The target was bacterial holo-[acyl-carrier-protein] synthase.

Target sequence: MIIGIGSDLIDIRRIEKTLARHGSRFTERVFTERERAKAESRKRQADTYAKRFAAKEACSKALGTGLSHGVFWRDMEVINLPSGKPTMSLTNGAEVRLQSMMPEGMKAVVHLSITDEYPMAQAFVIIEAVPA

Starting nanobody binder, numbered sequentially: QVQLVESGGGSVQPGESLRLSCQASGRSIINDDMAWYRQAPGKQRELVARILPDGSIKYGDSAWGRFTISRDNTRNTVYLQMTSLNVEDTAVYYCNGSGFSGADFLEIKDYWGRGTQVTVSS

Structure prediction before any mutation:
Amino acid sequence: MIIGIGSDLIDIRRIEKTLARHGSRFTERVFTERERAKAESRKRQADTYAKRFAAKEACSKALGTGLSHGVFWRDMEVINLPSGKPTMSLTNGAEVRLQSMMPEGMKAVVHLSITDEYPMAQAFVIIEAVPA
Amino acid sequence: QVQLVESGGGSVQPGESLRLSCQASGRSIINDDMAWYRQAPGKQRELVARILPDGSIKYGDSAWGRFTISRDNTRNTVYLQMTSLNVEDTAVYYCNGSGFSGADFLEIKDYWGRGTQVTVSS
Repeated sequence: MIIGIGSDLIDIRRIEKTLARHGSRFTERVFTERERAKAESRKRQADTYAKRFAAKEACSKALGTGLSHGVFWRDMEVINLPSGKPTMSLTNGAEVRLQSMMPEGMKAVVHLSITDEYPMAQAFVIIEAVPA
Repeated sequence: QVQLVESGGGSVQPGESLRLSCQASGRSIINDDMAWYRQAPGKQRELVARILPDGSIKYGDSAWGRFTISRDNTRNTVYLQMTSLNVEDTAVYYCNGSGFSGADFLEIKDYWGRGTQVTVSS
């Protein structure tokens, strides 16, 4: 059963400007070491950063908290499965919030879809409760 | 209006320890990056340590292994525990806070304390 939904649309050019102005202060605040390594291995680093920023925003909306109630940027990590499919790994306060949303006897599955068409990036998150 | 007030500075001998405190008012620090910087006479201001809202820490080169930053969000306070102090640690130590502002929260705005003097001399 669907428990939460969120989406976010961001202009990649805003991320480009933030990267130019704030550099590692921005990237270290918002992204995990693994996420930064992934983004910095790409030709278009800002595109990767923007997509992952949108994913975290979408996730925070699906949790119903935004970036509050113990839910912080780095607690919502975008990772790739071996197939290359993106998904989210929630830890700390984000994980606590996610578990609090689950009905008795159910576990969470987080679905992530990301796309971009320069200059826009978009992410979509569904939180599903499934039998444990 | 955000204010940061540092305390705990002073004069000590090499090898001794000091604990600096930074009391914030006018804004909750819970969602802000908090940091200590220092500036010695004739040098540029440098990062000592930064602590993110999630508790992640980045240390400056000069602080690694000797200094510990921590935060107490319920008291709106940041600390710097300094150990094994040497003469090269003599500087004004500044508390810094950094929060998101503007649309989409992509702007980072700094706010600073007035500093506290730490002097290490034999």

All structures and binding effects below are model predictions, and experiments might show something different.

## Variant 1

Two replacements, Gly55 to Leu in CDR2 and Asp104 to Gly in CDR3, left predicted binding about the same. Position 55 made no steady contact with either residue. Asp104 had formed a salt bridge with target Arg14, which glycine only grazed, suggesting that this ion pair was dispensable. The starting design remained the running best.

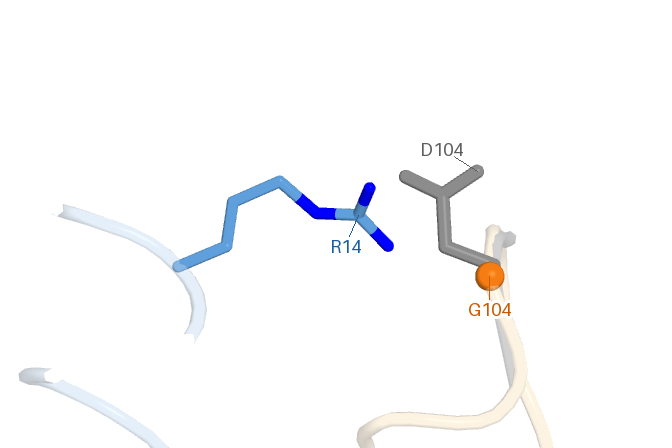
Asp104 to Gly beside target Arg14, with the old side chain in gray, the new in orange and the target in blue. In every panel, a dashed line is a polar contact in that particular model; the text goes by what most predictions agree on, which may be fewer bonds.

## Variant 2

With Ala103 to Gly in CDR3, predicted binding was stronger. Alanine had only brushed target Arg14, and glycine made no steady contact. Elsewhere, binder Leu52 gained packing against target Arg74, and binder Phe105 against target Phe53 and Trp73, while binder Leu106 lost target Ile15. Glycine's backbone freedom may have let the loop settle differently. This became the running best.

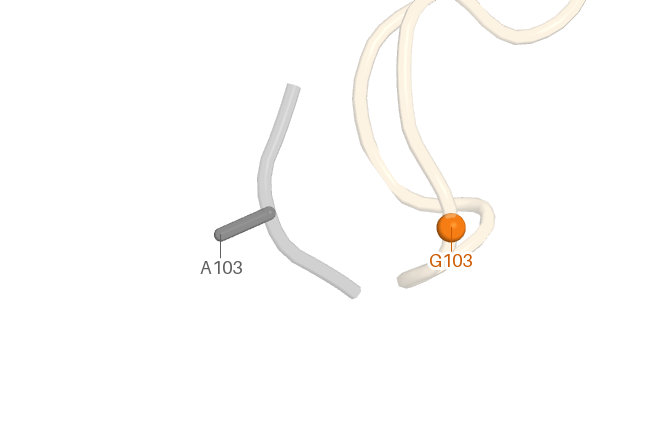
Ala103 to Gly, with the old binder overlaid on the new pose and no target residue near enough to draw.

## Variant 3

This variant combined Leu52 to Tyr in CDR2 with Phe100 to Trp, Glu107 to Asp and Asp110 to Gln in CDR3. Predicted binding was essentially unchanged. Tyr52 added contacts with target Glu28 and Arg29, including a hydrogen bond to the former, and Trp100 exchanged target Phe26 for Trp73. Position 107 lost its salt bridge to target Arg21, and position 110 traded its salt bridge to target Arg25 for a hydrogen bond and packing. Gains and losses may have cancelled, and nothing was kept.

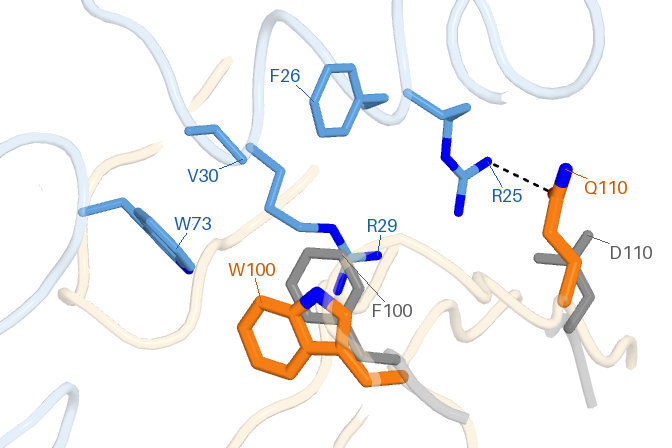
Phe100 to Trp and Asp110 to Gln, with target Arg25, Phe26, Arg29 and Trp73.

## Variant 4

Arg50 to Thr and Leu52 to Phe, both in CDR2, gave what was expected to be a weaker binder. Arg50 had made no steady contact, and Leu52 had rested against target Arg74. The variant could not be placed reliably, so contacts did not explain the decline. The running best stood.

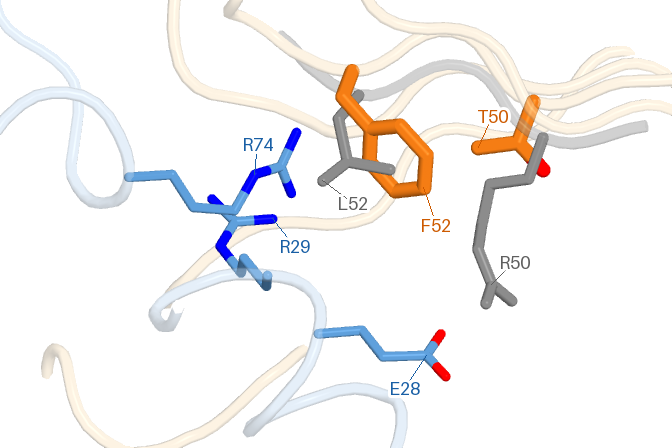
Leu52 to Phe and Arg50 to Thr, with target Glu28, Arg29 and Arg74.

## Variant 5

Predicted binding was much weaker after Leu52 to Gln and Ile108 to Gln, and both were discarded. Ile108, in CDR3, had lain against the target's helical residues His22, Arg25 and Phe26, with a backbone hydrogen bond to His22. No dependable pose emerged, but polar amides may have been poor substitutes for hydrophobic packing at either position.

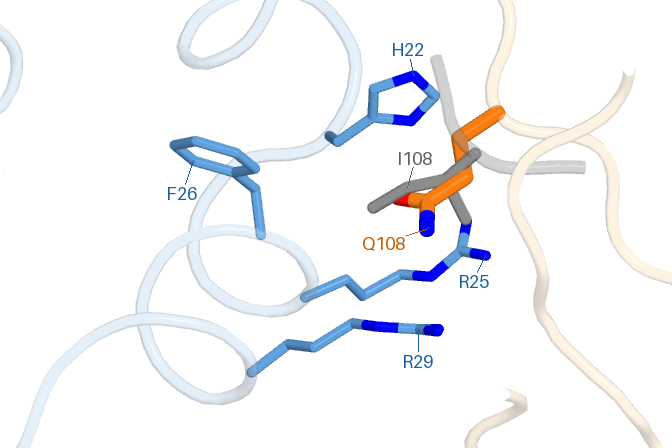
Ile108 to Gln, overlaid on the earlier pose, with target His22, Arg25, Phe26 and Arg29.

## Variant 6

The pairing of Leu52 to Asn with Ile108 to Leu was expected to be a weaker binder and was not kept. Its pose was uncertain. Leucine preserved hydrophobicity at 108 but changed the branching, while asparagine offered less nonpolar surface to target Arg74. Either could have been responsible.

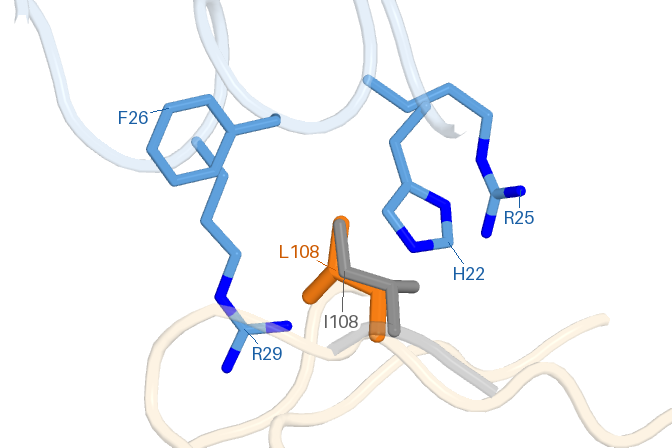
Ile108 to Leu, with target His22, Arg25, Phe26 and Arg29.

## Variant 7

On its own, Ser98 to Asp in CDR3 made predicted binding much weaker. Serine had hydrogen-bonded to target Arg25 and, through the backbone, to target Arg29. Despite these positive neighbours, the acidic variant had no reliable pose and was dropped. The site may have been too confined for a larger, charged group.

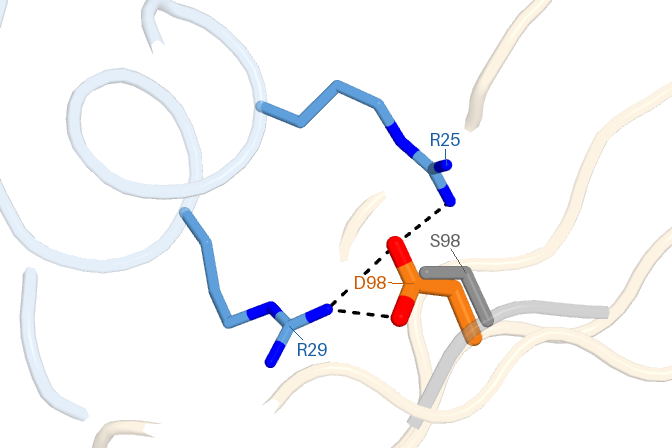
Ser98 to Asp, with target Arg25 and Arg29.

## Variant 8

Leu52 to Phe together with Ser98 to Ala was expected to be a stronger binder. Where leucine had met only target Arg74, the ring also lay against Glu28 and Arg29, plausibly because a flat aromatic face suits the long stems of charged side chains. Ala98 gave up both hydrogen bonds and only skimmed target Arg25. The pair became the running best, though neither replacement was tested alone. In hindsight, Arg50 to Thr was the likelier liability in variant 4.

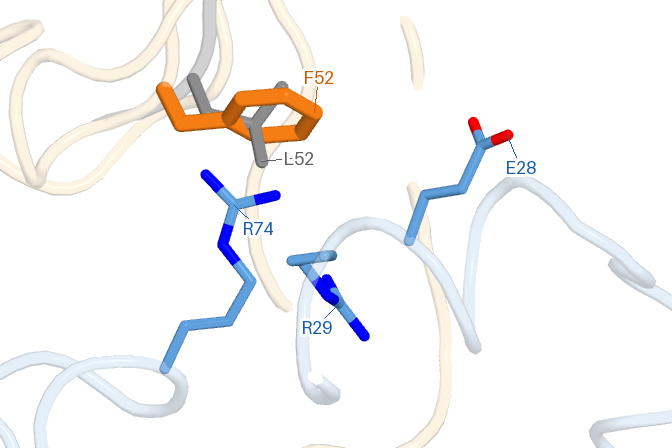
Leu52 to Phe, with target Glu28, Arg29 and Arg74.

## Variant 9

For Asp54 to Ser in CDR2, predicted binding was weaker. Aspartate had formed a salt bridge with target Arg74 and leaned on the loop residue Phe72, though it sat near the like-charged target Asp75. Serine lost the bridge and kept only slight contact with Phe72 and Asp75. Those losses apparently outweighed any relief from repulsion, and Asp54 stayed.

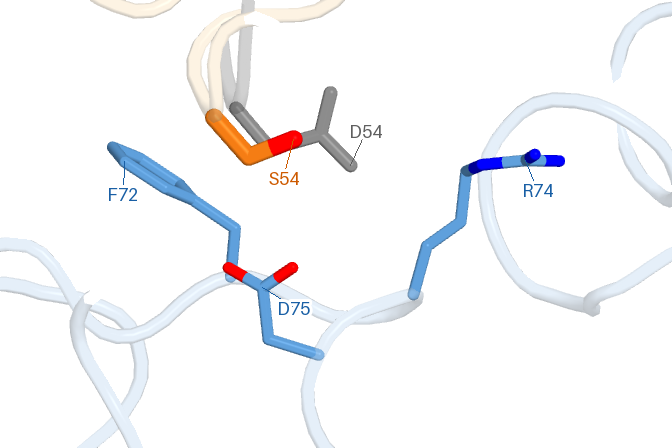
Asp54 to Ser, with target Phe72, Arg74 and Asp75.

## Variant 10

A much weaker binder was expected from Arg50 to Met with Ile108 to Arg, and neither was adopted. In the running best, Arg50 lay against target Arg25 despite their shared charge. The new pose was unreliable, but Arg108 would have brought another positive charge toward Arg25 while removing isoleucine's compact packing.

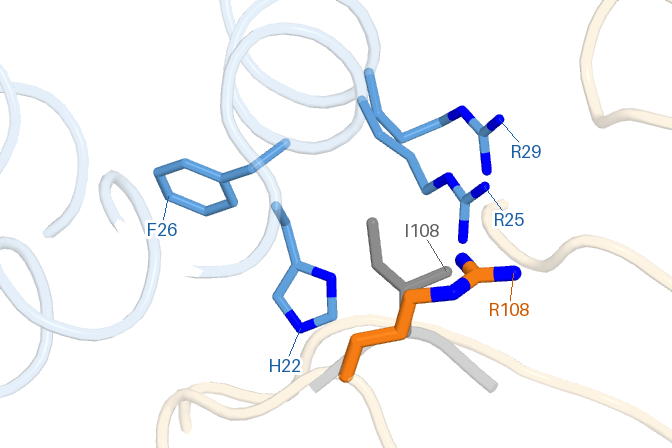
Ile108 to Arg, with target His22, Arg25, Phe26 and Arg29.

## Variant 11

When Asp54 to Tyr accompanied Ile108 to Phe, predicted binding was weaker. Phe108 kept isoleucine's contacts and also reached target Arg29. Tyr54 touched target Arg74 without a salt bridge, and both it and binder Pro53 lost target Phe72. As in variant 9, removing the acid may have been costly, although the effect of Phe108 could not be separated. The running best was unchanged.

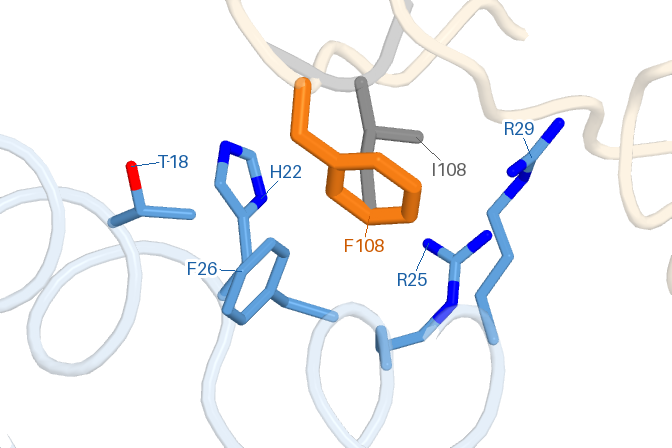
Ile108 to Phe, with target Thr18, His22, Arg25, Phe26 and Arg29.

## Variant 12

Asp54 to Arg and Phe100 to Ile yielded much weaker predicted binding and were set aside. No trustworthy pose was obtained. Charge reversal at 54 would have turned attraction to target Arg74 into repulsion, and isoleucine removed the ring that had contacted target Arg29 and Trp73.

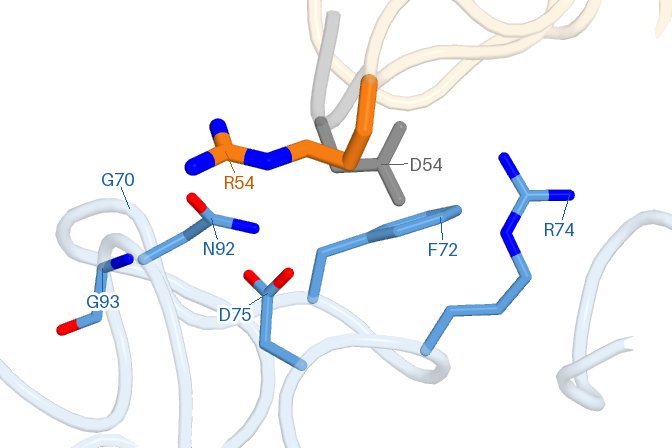
Asp54 to Arg, with target Phe72, Arg74 and Asp75.

## Variant 13

Predicted binding was stronger with Ser56 to Gly in CDR2 and Asp104 to Gly. Position 56 lost its hydrogen bond to target Arg74, and position 104 its salt bridge to target Arg14. Binder Pro53 gained contact with target Arg29, but the mostly subtractive changes did not explain the improvement. Added loop flexibility may have helped, although Gly104 had brought no net gain alongside Leu55 in variant 1. Both glycines entered the running best.

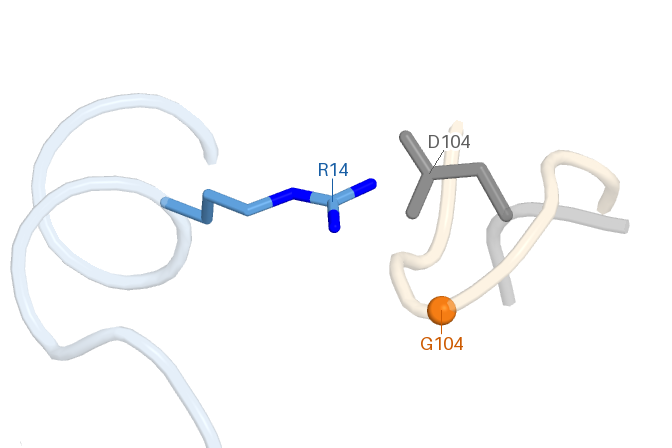
Asp104 to Gly, with target Arg14.

## Variant 14

Ile30 to Ser in CDR1, with Gly99 to Glu, Phe105 to Arg and Glu107 to Asp in CDR3, was expected to be a stronger binder. Positions 30 and 99 made no steady contact before or after. Phe105 had lain against target Arg14, whereas Arg105 only grazed target Leu67. Asp107 kept the salt bridge to target Arg21 and added a hydrogen bond to His22, though it had made neither in variant 3. Binder Phe100, Gly103 and Leu106 gained contacts with target Phe26, Arg14 and Ile15, respectively, suggesting a better-seated loop. All four replacements were carried forward, with no way to apportion credit.

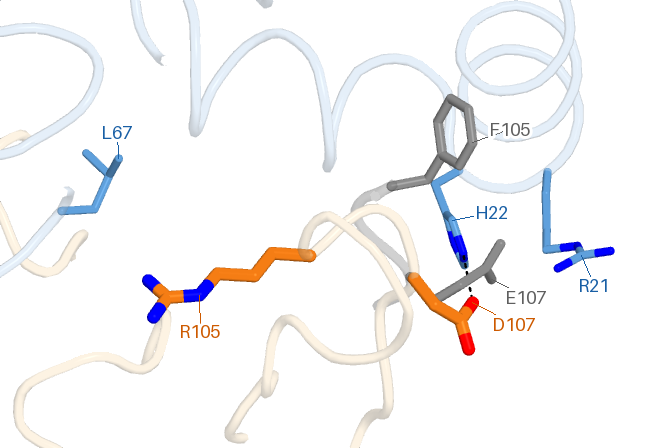
Phe105 to Arg and Glu107 to Asp, with the old binder overlaid on the new pose, near target Arg21, His22 and Leu67.

## Variant 15

With Asp54 to Tyr and Asp107 to Gly, predicted binding was much weaker. Tyr54 hydrogen-bonded to the backbone of target Glu28 and contacted Arg29, Phe72 and Arg74, but lost the salt bridge. Gly107 lost both links to target Arg21 and His22. The added aromatic contacts apparently could not make up for two missing ion pairs, and neither replacement was kept.

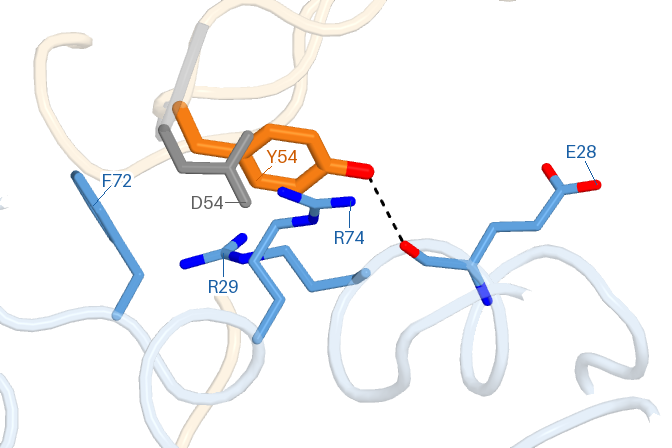
Asp54 to Tyr, with target Glu28, Arg29, Phe72 and Arg74.

## What the predictions favored

Variant 14 was the best overall, with a confidently modelled interface and much stronger predicted binding than the starting design.

Its sequence: QVQLVESGGGSVQPGESLRLSCQASGRSISNDDMAWYRQAPGKQRELVARIFPDGGIKYGDSAWGRFTISRDNTRNTVYLQMTSLNVEDTAVYYCNGAEFSGGGRLDIKDYWGRGTQVTVSS

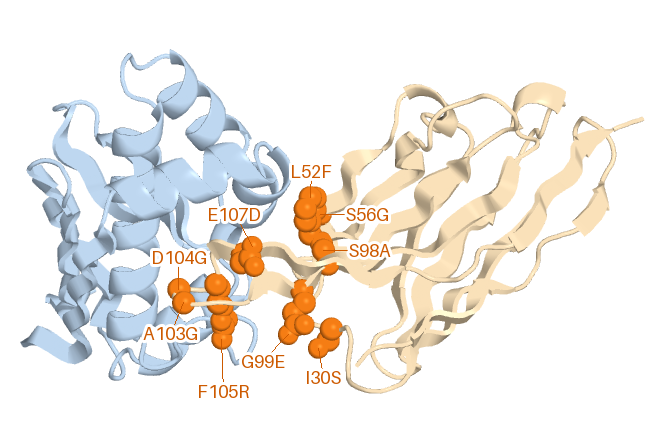
The final complex, with the target pale blue, the binder pale orange and side chains differing from the start as orange spheres.

The predictions favored hydrophobic side chains against the target's arginine-rich helical surface. Binder Leu106 covered target Arg14, Ile15, Thr18, Phe26 and Phe53, Ile108 met His22 and Arg25, and Phe100 met Phe26 and Arg29. In CDR2, an aromatic ring at 52 spanned target Glu28, Arg29 and Arg74, with binder Pro53 against Arg29 and Phe72.

Around these lay ion pairs: binder Asp33 with target Arg29, Asp54 with Arg74, Asp107 with Arg21, Asp110 with Arg25, and Lys58 with Glu28. The acid at 54 had the best support, since every variant lacking it had weaker predicted binding. Small residues were favored at 98 and 103, and the best design also carried glycine at 56 and 104.

The predictions argued against removing Asp54 or placing aspartate at 98, so a nearby target arginine was not reason enough to add an acid. They also discouraged polar residues such as Gln or Asn at 52 and any replacement of Arg50 or Ile108, although those changes were only tested in combination.